User: A phenylalanine on a strand marks this site on the tRNA-binding domain of the phenylalanine--tRNA ligase beta subunit from Neisseria meningitidis.

Target: APAFAGVVIAEVKSVEKHPDADRLNVTRVDVGTGELVQIVCGAPNVKAGIKVPCSLPGAVLPGNFKIKPTKMRGVVSNGMLCSTDELGLPDDGVNGLHILPEDAPVGTNIR

Starting minibinder: GKEYDMSTVMRIIMKLNAIKNSVSKKELRIAFLKMVSEEAKKLDKPKDAEDLIEDATELFKQYFENEDDEENN

How do they meet?

Expert: All structures and outcomes here are computed predictions, not laboratory measurements. The binder surrounds that phenylalanine, F65, with M10, I13, M14 and N17 from helix 1 and Y63 from helix 3. Helix 3 also covers target T70 and M72, and its acidic side chains pair with target R23 and R73. This design is the first baseline.

User: What does I13L+N17S do in helix 1?

Expert: It outperforms the start in silico and becomes the baseline. Both positions still touch target F65, and serine keeps the hydrogen bonds to the backbone of target G63 and N64. Binder A18 gains a backbone bond to G63, while binder M14 leaves target L61. The helix may fit more closely, though neither edit can be credited alone.

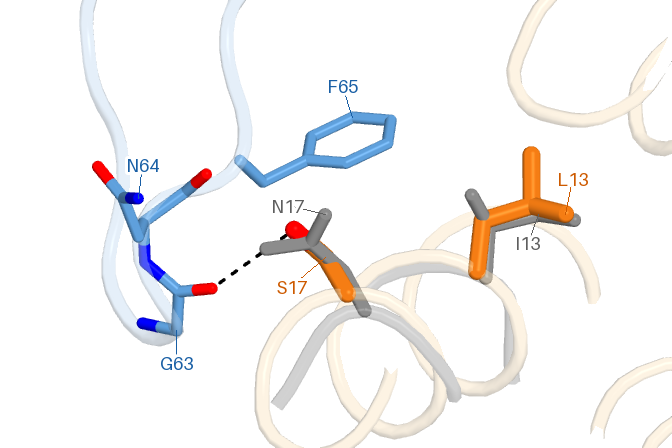
I13L+N17S beside target G63, N64 and F65, with old side chains gray, new ones orange and target residues blue. Dashes in these pictures mark polar contacts in a single prediction; the text follows the consensus of the predictions, so the two can differ.

User: And L59F+Y63I in helix 3?

Expert: The pair scores below the baseline and is dropped. Phenylalanine keeps leucine's partners, target T70 and M72, but isoleucine loses tyrosine's packing against target K68 and T70. Binder M6 and R11 also lose contacts. Either edit could be responsible.

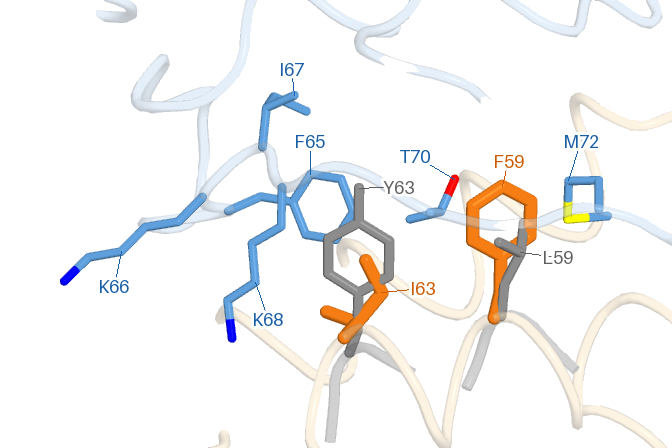
L59F+Y63I near target F65, K68, T70 and M72.

User: What about Q62W?

Expert: It underperforms in silico, so glutamine stays. On helix 3, tryptophan adds packing against target K68 but trades a hydrogen bond to the target backbone at K71 for one at P69. Binder E58 loses target M72, suggesting that the bulky ring disturbs its surroundings.

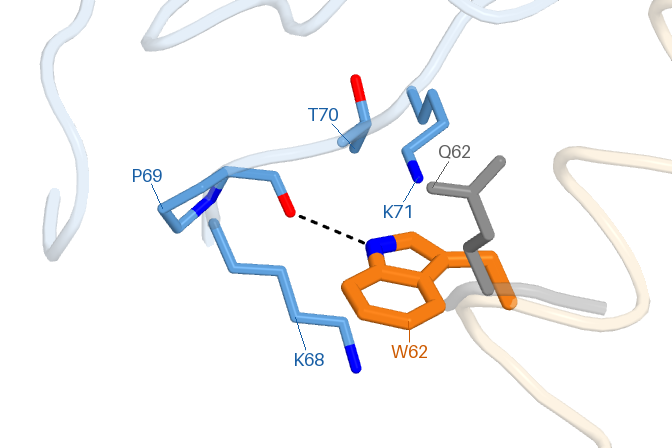
Q62W with target K68, P69, T70 and K71.

User: How does S7E+E67V fare?

Expert: It scores about level with the baseline and is not kept. In helix 1, E7 hydrogen-bonds to target S83 but sits near the acidic D85 and E86, so repulsion may cancel the gain. Binder loop position 67 only grazes target K68 either way.

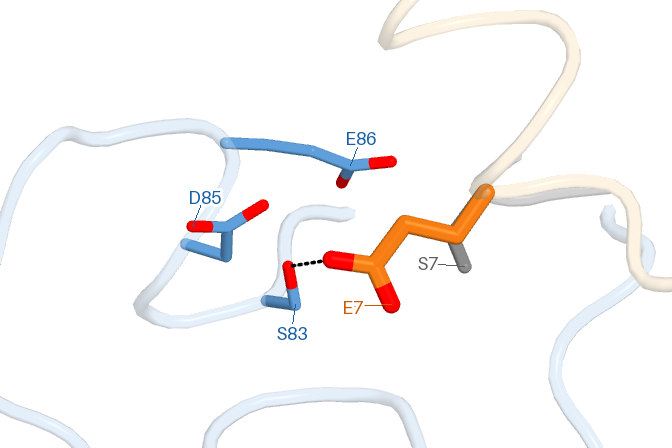
S7E beside target S83, D85 and E86.

User: And M14R, further along helix 1?

Expert: The result is essentially unchanged, and methionine stays. Arginine still lies against target F65 and E86 and adds a salt bridge to D85, but gives up P62, apparently an even trade.

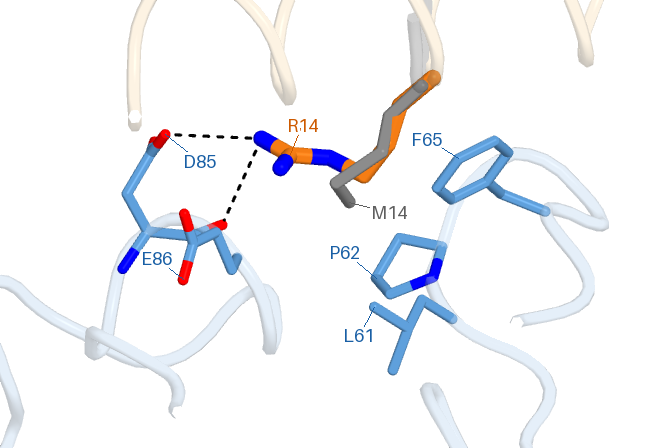
M14R among target P62, F65, D85 and E86.

User: What does D5N do?

Expert: It roughly ties the baseline and is set aside. Early in helix 1, asparagine turns a glancing contact with target N95 into a hydrogen bond, without evident benefit.

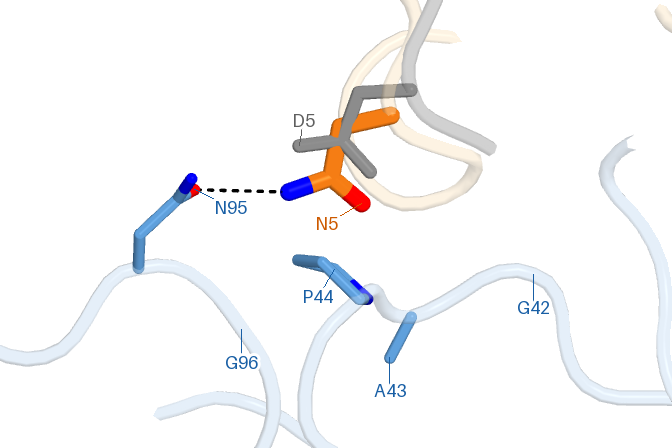
D5N near target P44, N95 and G96.

User: How about D48S+E54L in helix 3?

Expert: This design also scores about the same, so the baseline stands. Serine replaces a salt bridge to target R23 with a hydrogen bond, and leucine gives up the bridge to target R73. Neither bridge appears essential.

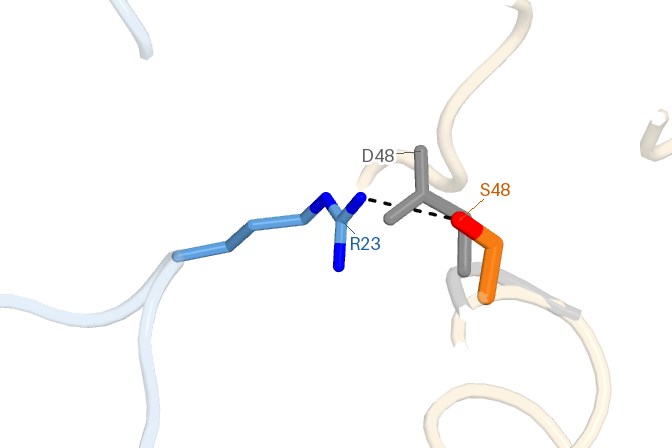
D48S beside target R23.

User: And S17H+K47N?

Expert: The pair makes no clear difference and is not adopted. Histidine keeps serine's hydrogen bonds and adds packing against target N64, but binder A18 loses its bond to target G63. In helix 3, N47 removes a positive charge near target R73 and makes no lasting contact.

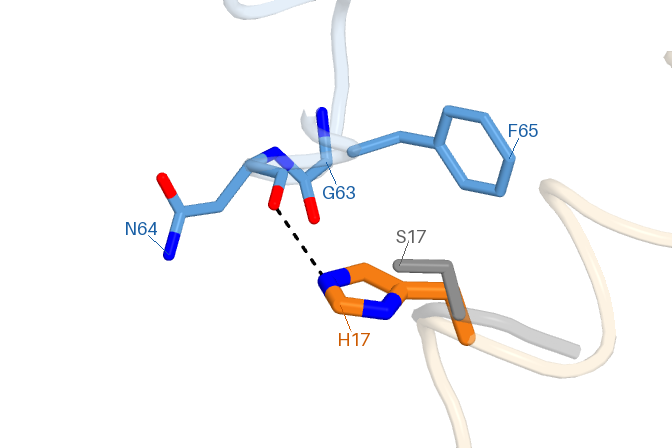
S17H with target G63, N64 and F65.

User: What happens with D5R?

Expert: It scores above the baseline and is carried forward. Arginine hydrogen-bonds to target N95, which aspartate only brushed, and binder D51 gains packing against target R23. Asparagine made an N95 bond without benefit, so that bond alone does not explain the gain.

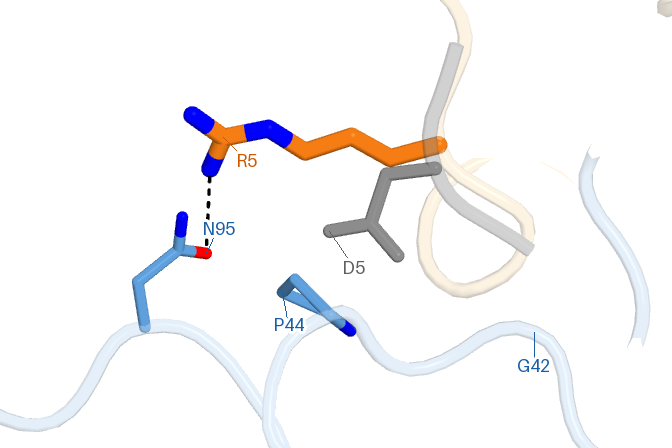
D5R near target G42, P44 and N95.

User: And N66D, in the loop after helix 3?

Expert: It comes out about even and is left behind. A faint contact with target K68 disappears, as does the bond from binder R5 to target N95, at no apparent cost.

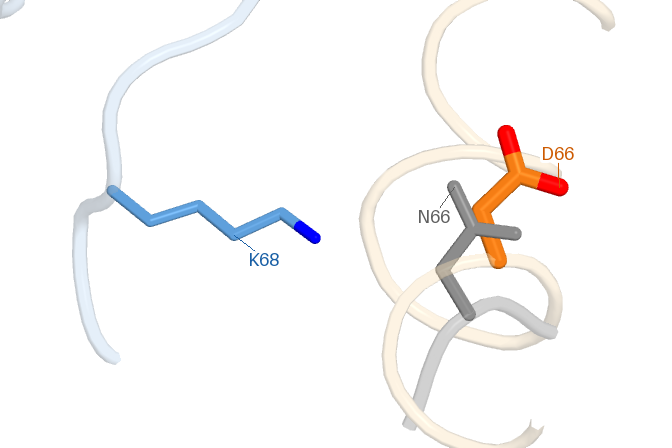
N66D near target K68.

User: What about F64D in helix 3?

Expert: This edit underperforms in silico and is discarded. The binder's phenylalanine only skims target F65, and aspartate makes no stable contact. Binder M10 loses target E86, and binder D51 loses its packing against target R23. The ring may support the binder's own fold in a way a small charged group cannot.

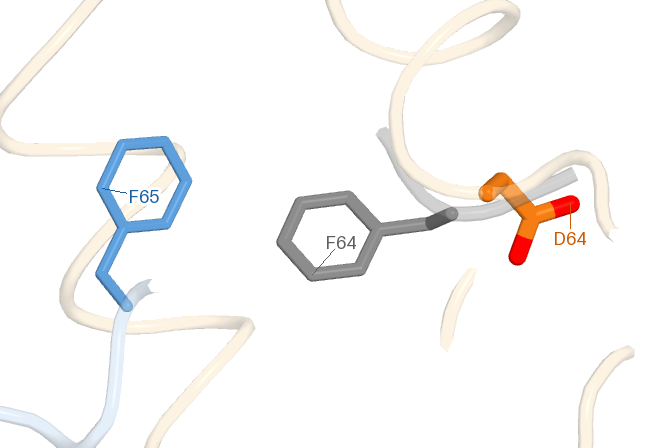
F64D near target F65.

User: How does S7K+F60Y compare?

Expert: It scores on a par with the baseline, which stays. Lysine scarcely reaches target D85 and E86, while binder R11 loses its salt bridge to D85. Position 60, in helix 3, does not engage the target with either ring.

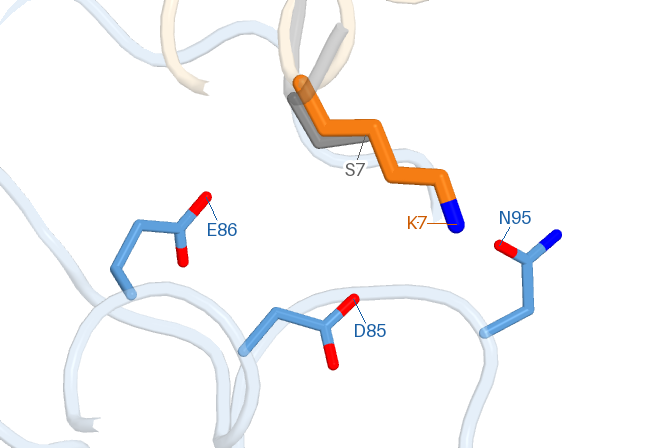
S7K with target D85, E86 and N95.

User: And D48R+E54L?

Expert: It outperforms the baseline in silico by a wide margin and replaces it. Where aspartate paired with target R23, arginine bridges to target D22 and lies against R23 despite their like charges. Leucine keeps packing against target R73 without the salt bridge. The binder's N-terminal loop also shifts, with K2 gaining contacts to target S83, T84 and D85. Since D48S+E54L was neutral, R48 is the likelier cause, but that design lacked R5, so the edit is not isolated.

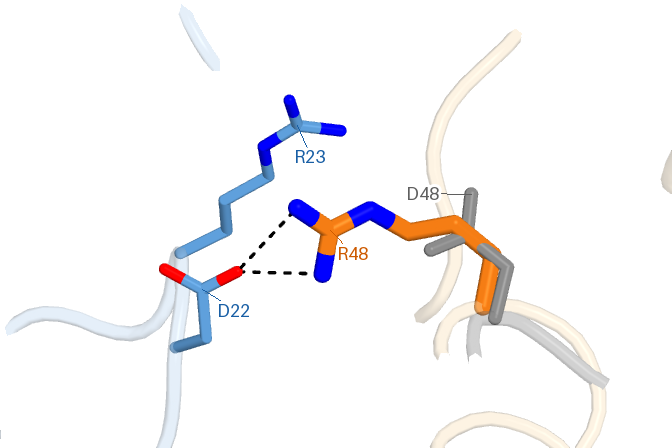
D48R beside target D22 and R23.

User: What does K2I+S17N do?

Expert: It scores far below the baseline and is rejected. Lysine forms salt bridges with target D91 and D92 and hydrogen bonds with T84, D85 and V94, whereas isoleucine holds none of these. Binder E3 and Y4 lose contacts too. N17 keeps serine's partners, which points toward the lost lysine without clearing the other edit.

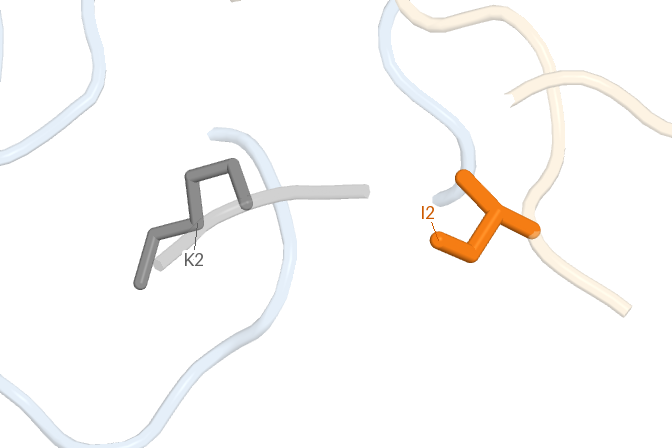
K2I with the old binder laid onto the new pose and no target residue close enough to draw.

User: And L13R+D51S?

Expert: This design underperforms heavily in silico and is not kept. No reliable pose is predicted, so its contacts cannot be read. In the baseline, L13 rests against target F65 and D51, in helix 3, bridges to target R73. Charging a hydrophobic contact, removing the bridge, or both could be to blame.

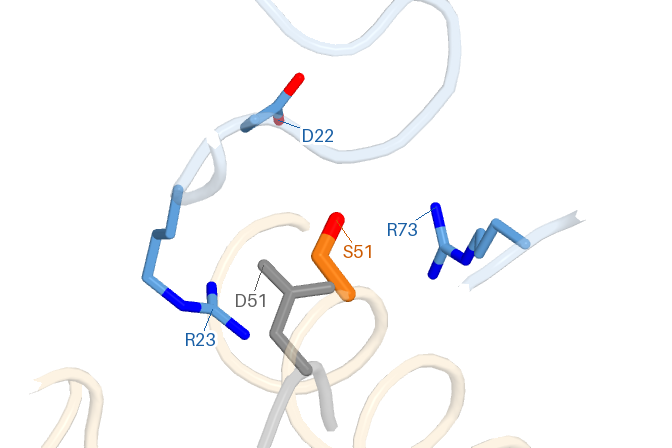
D51S with target D22, R23 and R73.

User: How about R5N+Q62K?

Expert: The outcome is about the same, and the baseline holds. N5 loses the bond that arginine now makes to the backbone of target D22, but also removes a like charge near target R73. K62 keeps target K68 and T70 while losing K71. Binder M6 loses its packing and binder D51 gains a bridge to target R23, so the changes may offset one another.

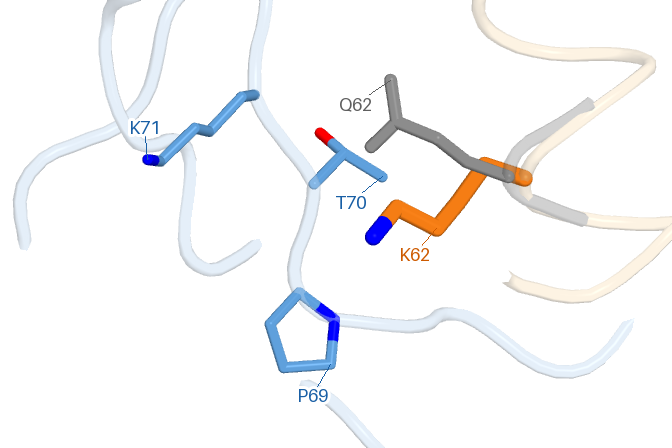
Q62K beside target P69, T70 and K71.

User: What about K2M alone?

Expert: It scores below the baseline, so lysine stays. Methionine is similarly long but uncharged, and only brushes target R23 and N95. Lysine's network is gone, along with the backbone bond from binder E3 to target N95. This supports the inference that the positive charge anchors the loop at target D91 and D92.

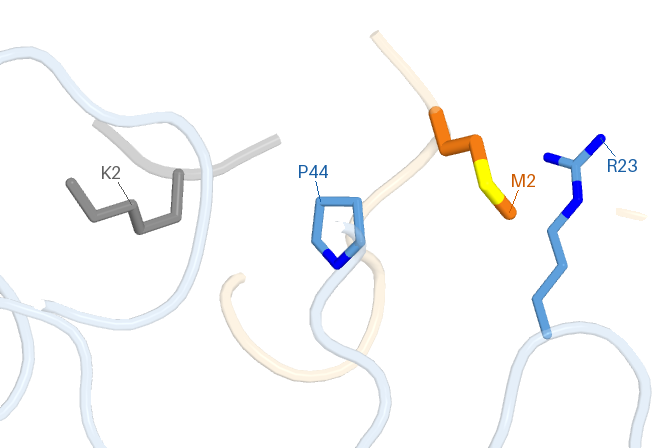
K2M near target R23 and P44, with the old binder laid onto the new pose.

User: Which design ranks highest overall?

Expert: The one carrying D5R+I13L+N17S+D48R+E54L, which scores far above the start and has a confidently predicted interface.

Its sequence: GKEYRMSTVMRILMKLSAIKNSVSKKELRIAFLKMVSEEAKKLDKPKRAEDLILDATELFKQYFENEDDEENN

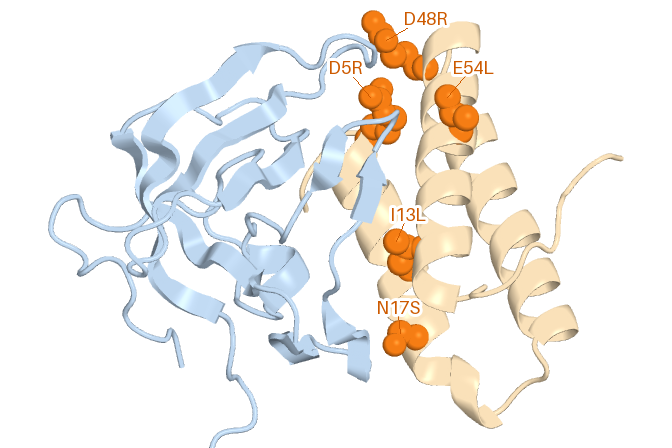
The whole final complex, with the target pale blue, the binder pale orange and side chains that differ from the start as orange spheres.

User: What does this target want from a binder?

Expert: The predictions favor hydrophobic cover for target F65, supplied by binder M10, L13, M14 and Y63, with M6 and L59 against target M72. At the edges, polar side chains at binder positions 17 and 62 hydrogen-bond to the target's backbone. The favored charges are specifically placed: lysine at binder position 2 for target D91 and D92, probably arginine at 48 for target D22, and acids at 51 and 55 facing target R73. Arginine at binder position 5 helps when introduced, though its role is unclear.

The predictions disfavor hydrophobic replacements for binder K2, tryptophan at 62, aspartate at 64, and the pairs L59F+Y63I and L13R+D51S. They give little reason to add an isolated hydrogen bond or salt bridge for its own sake.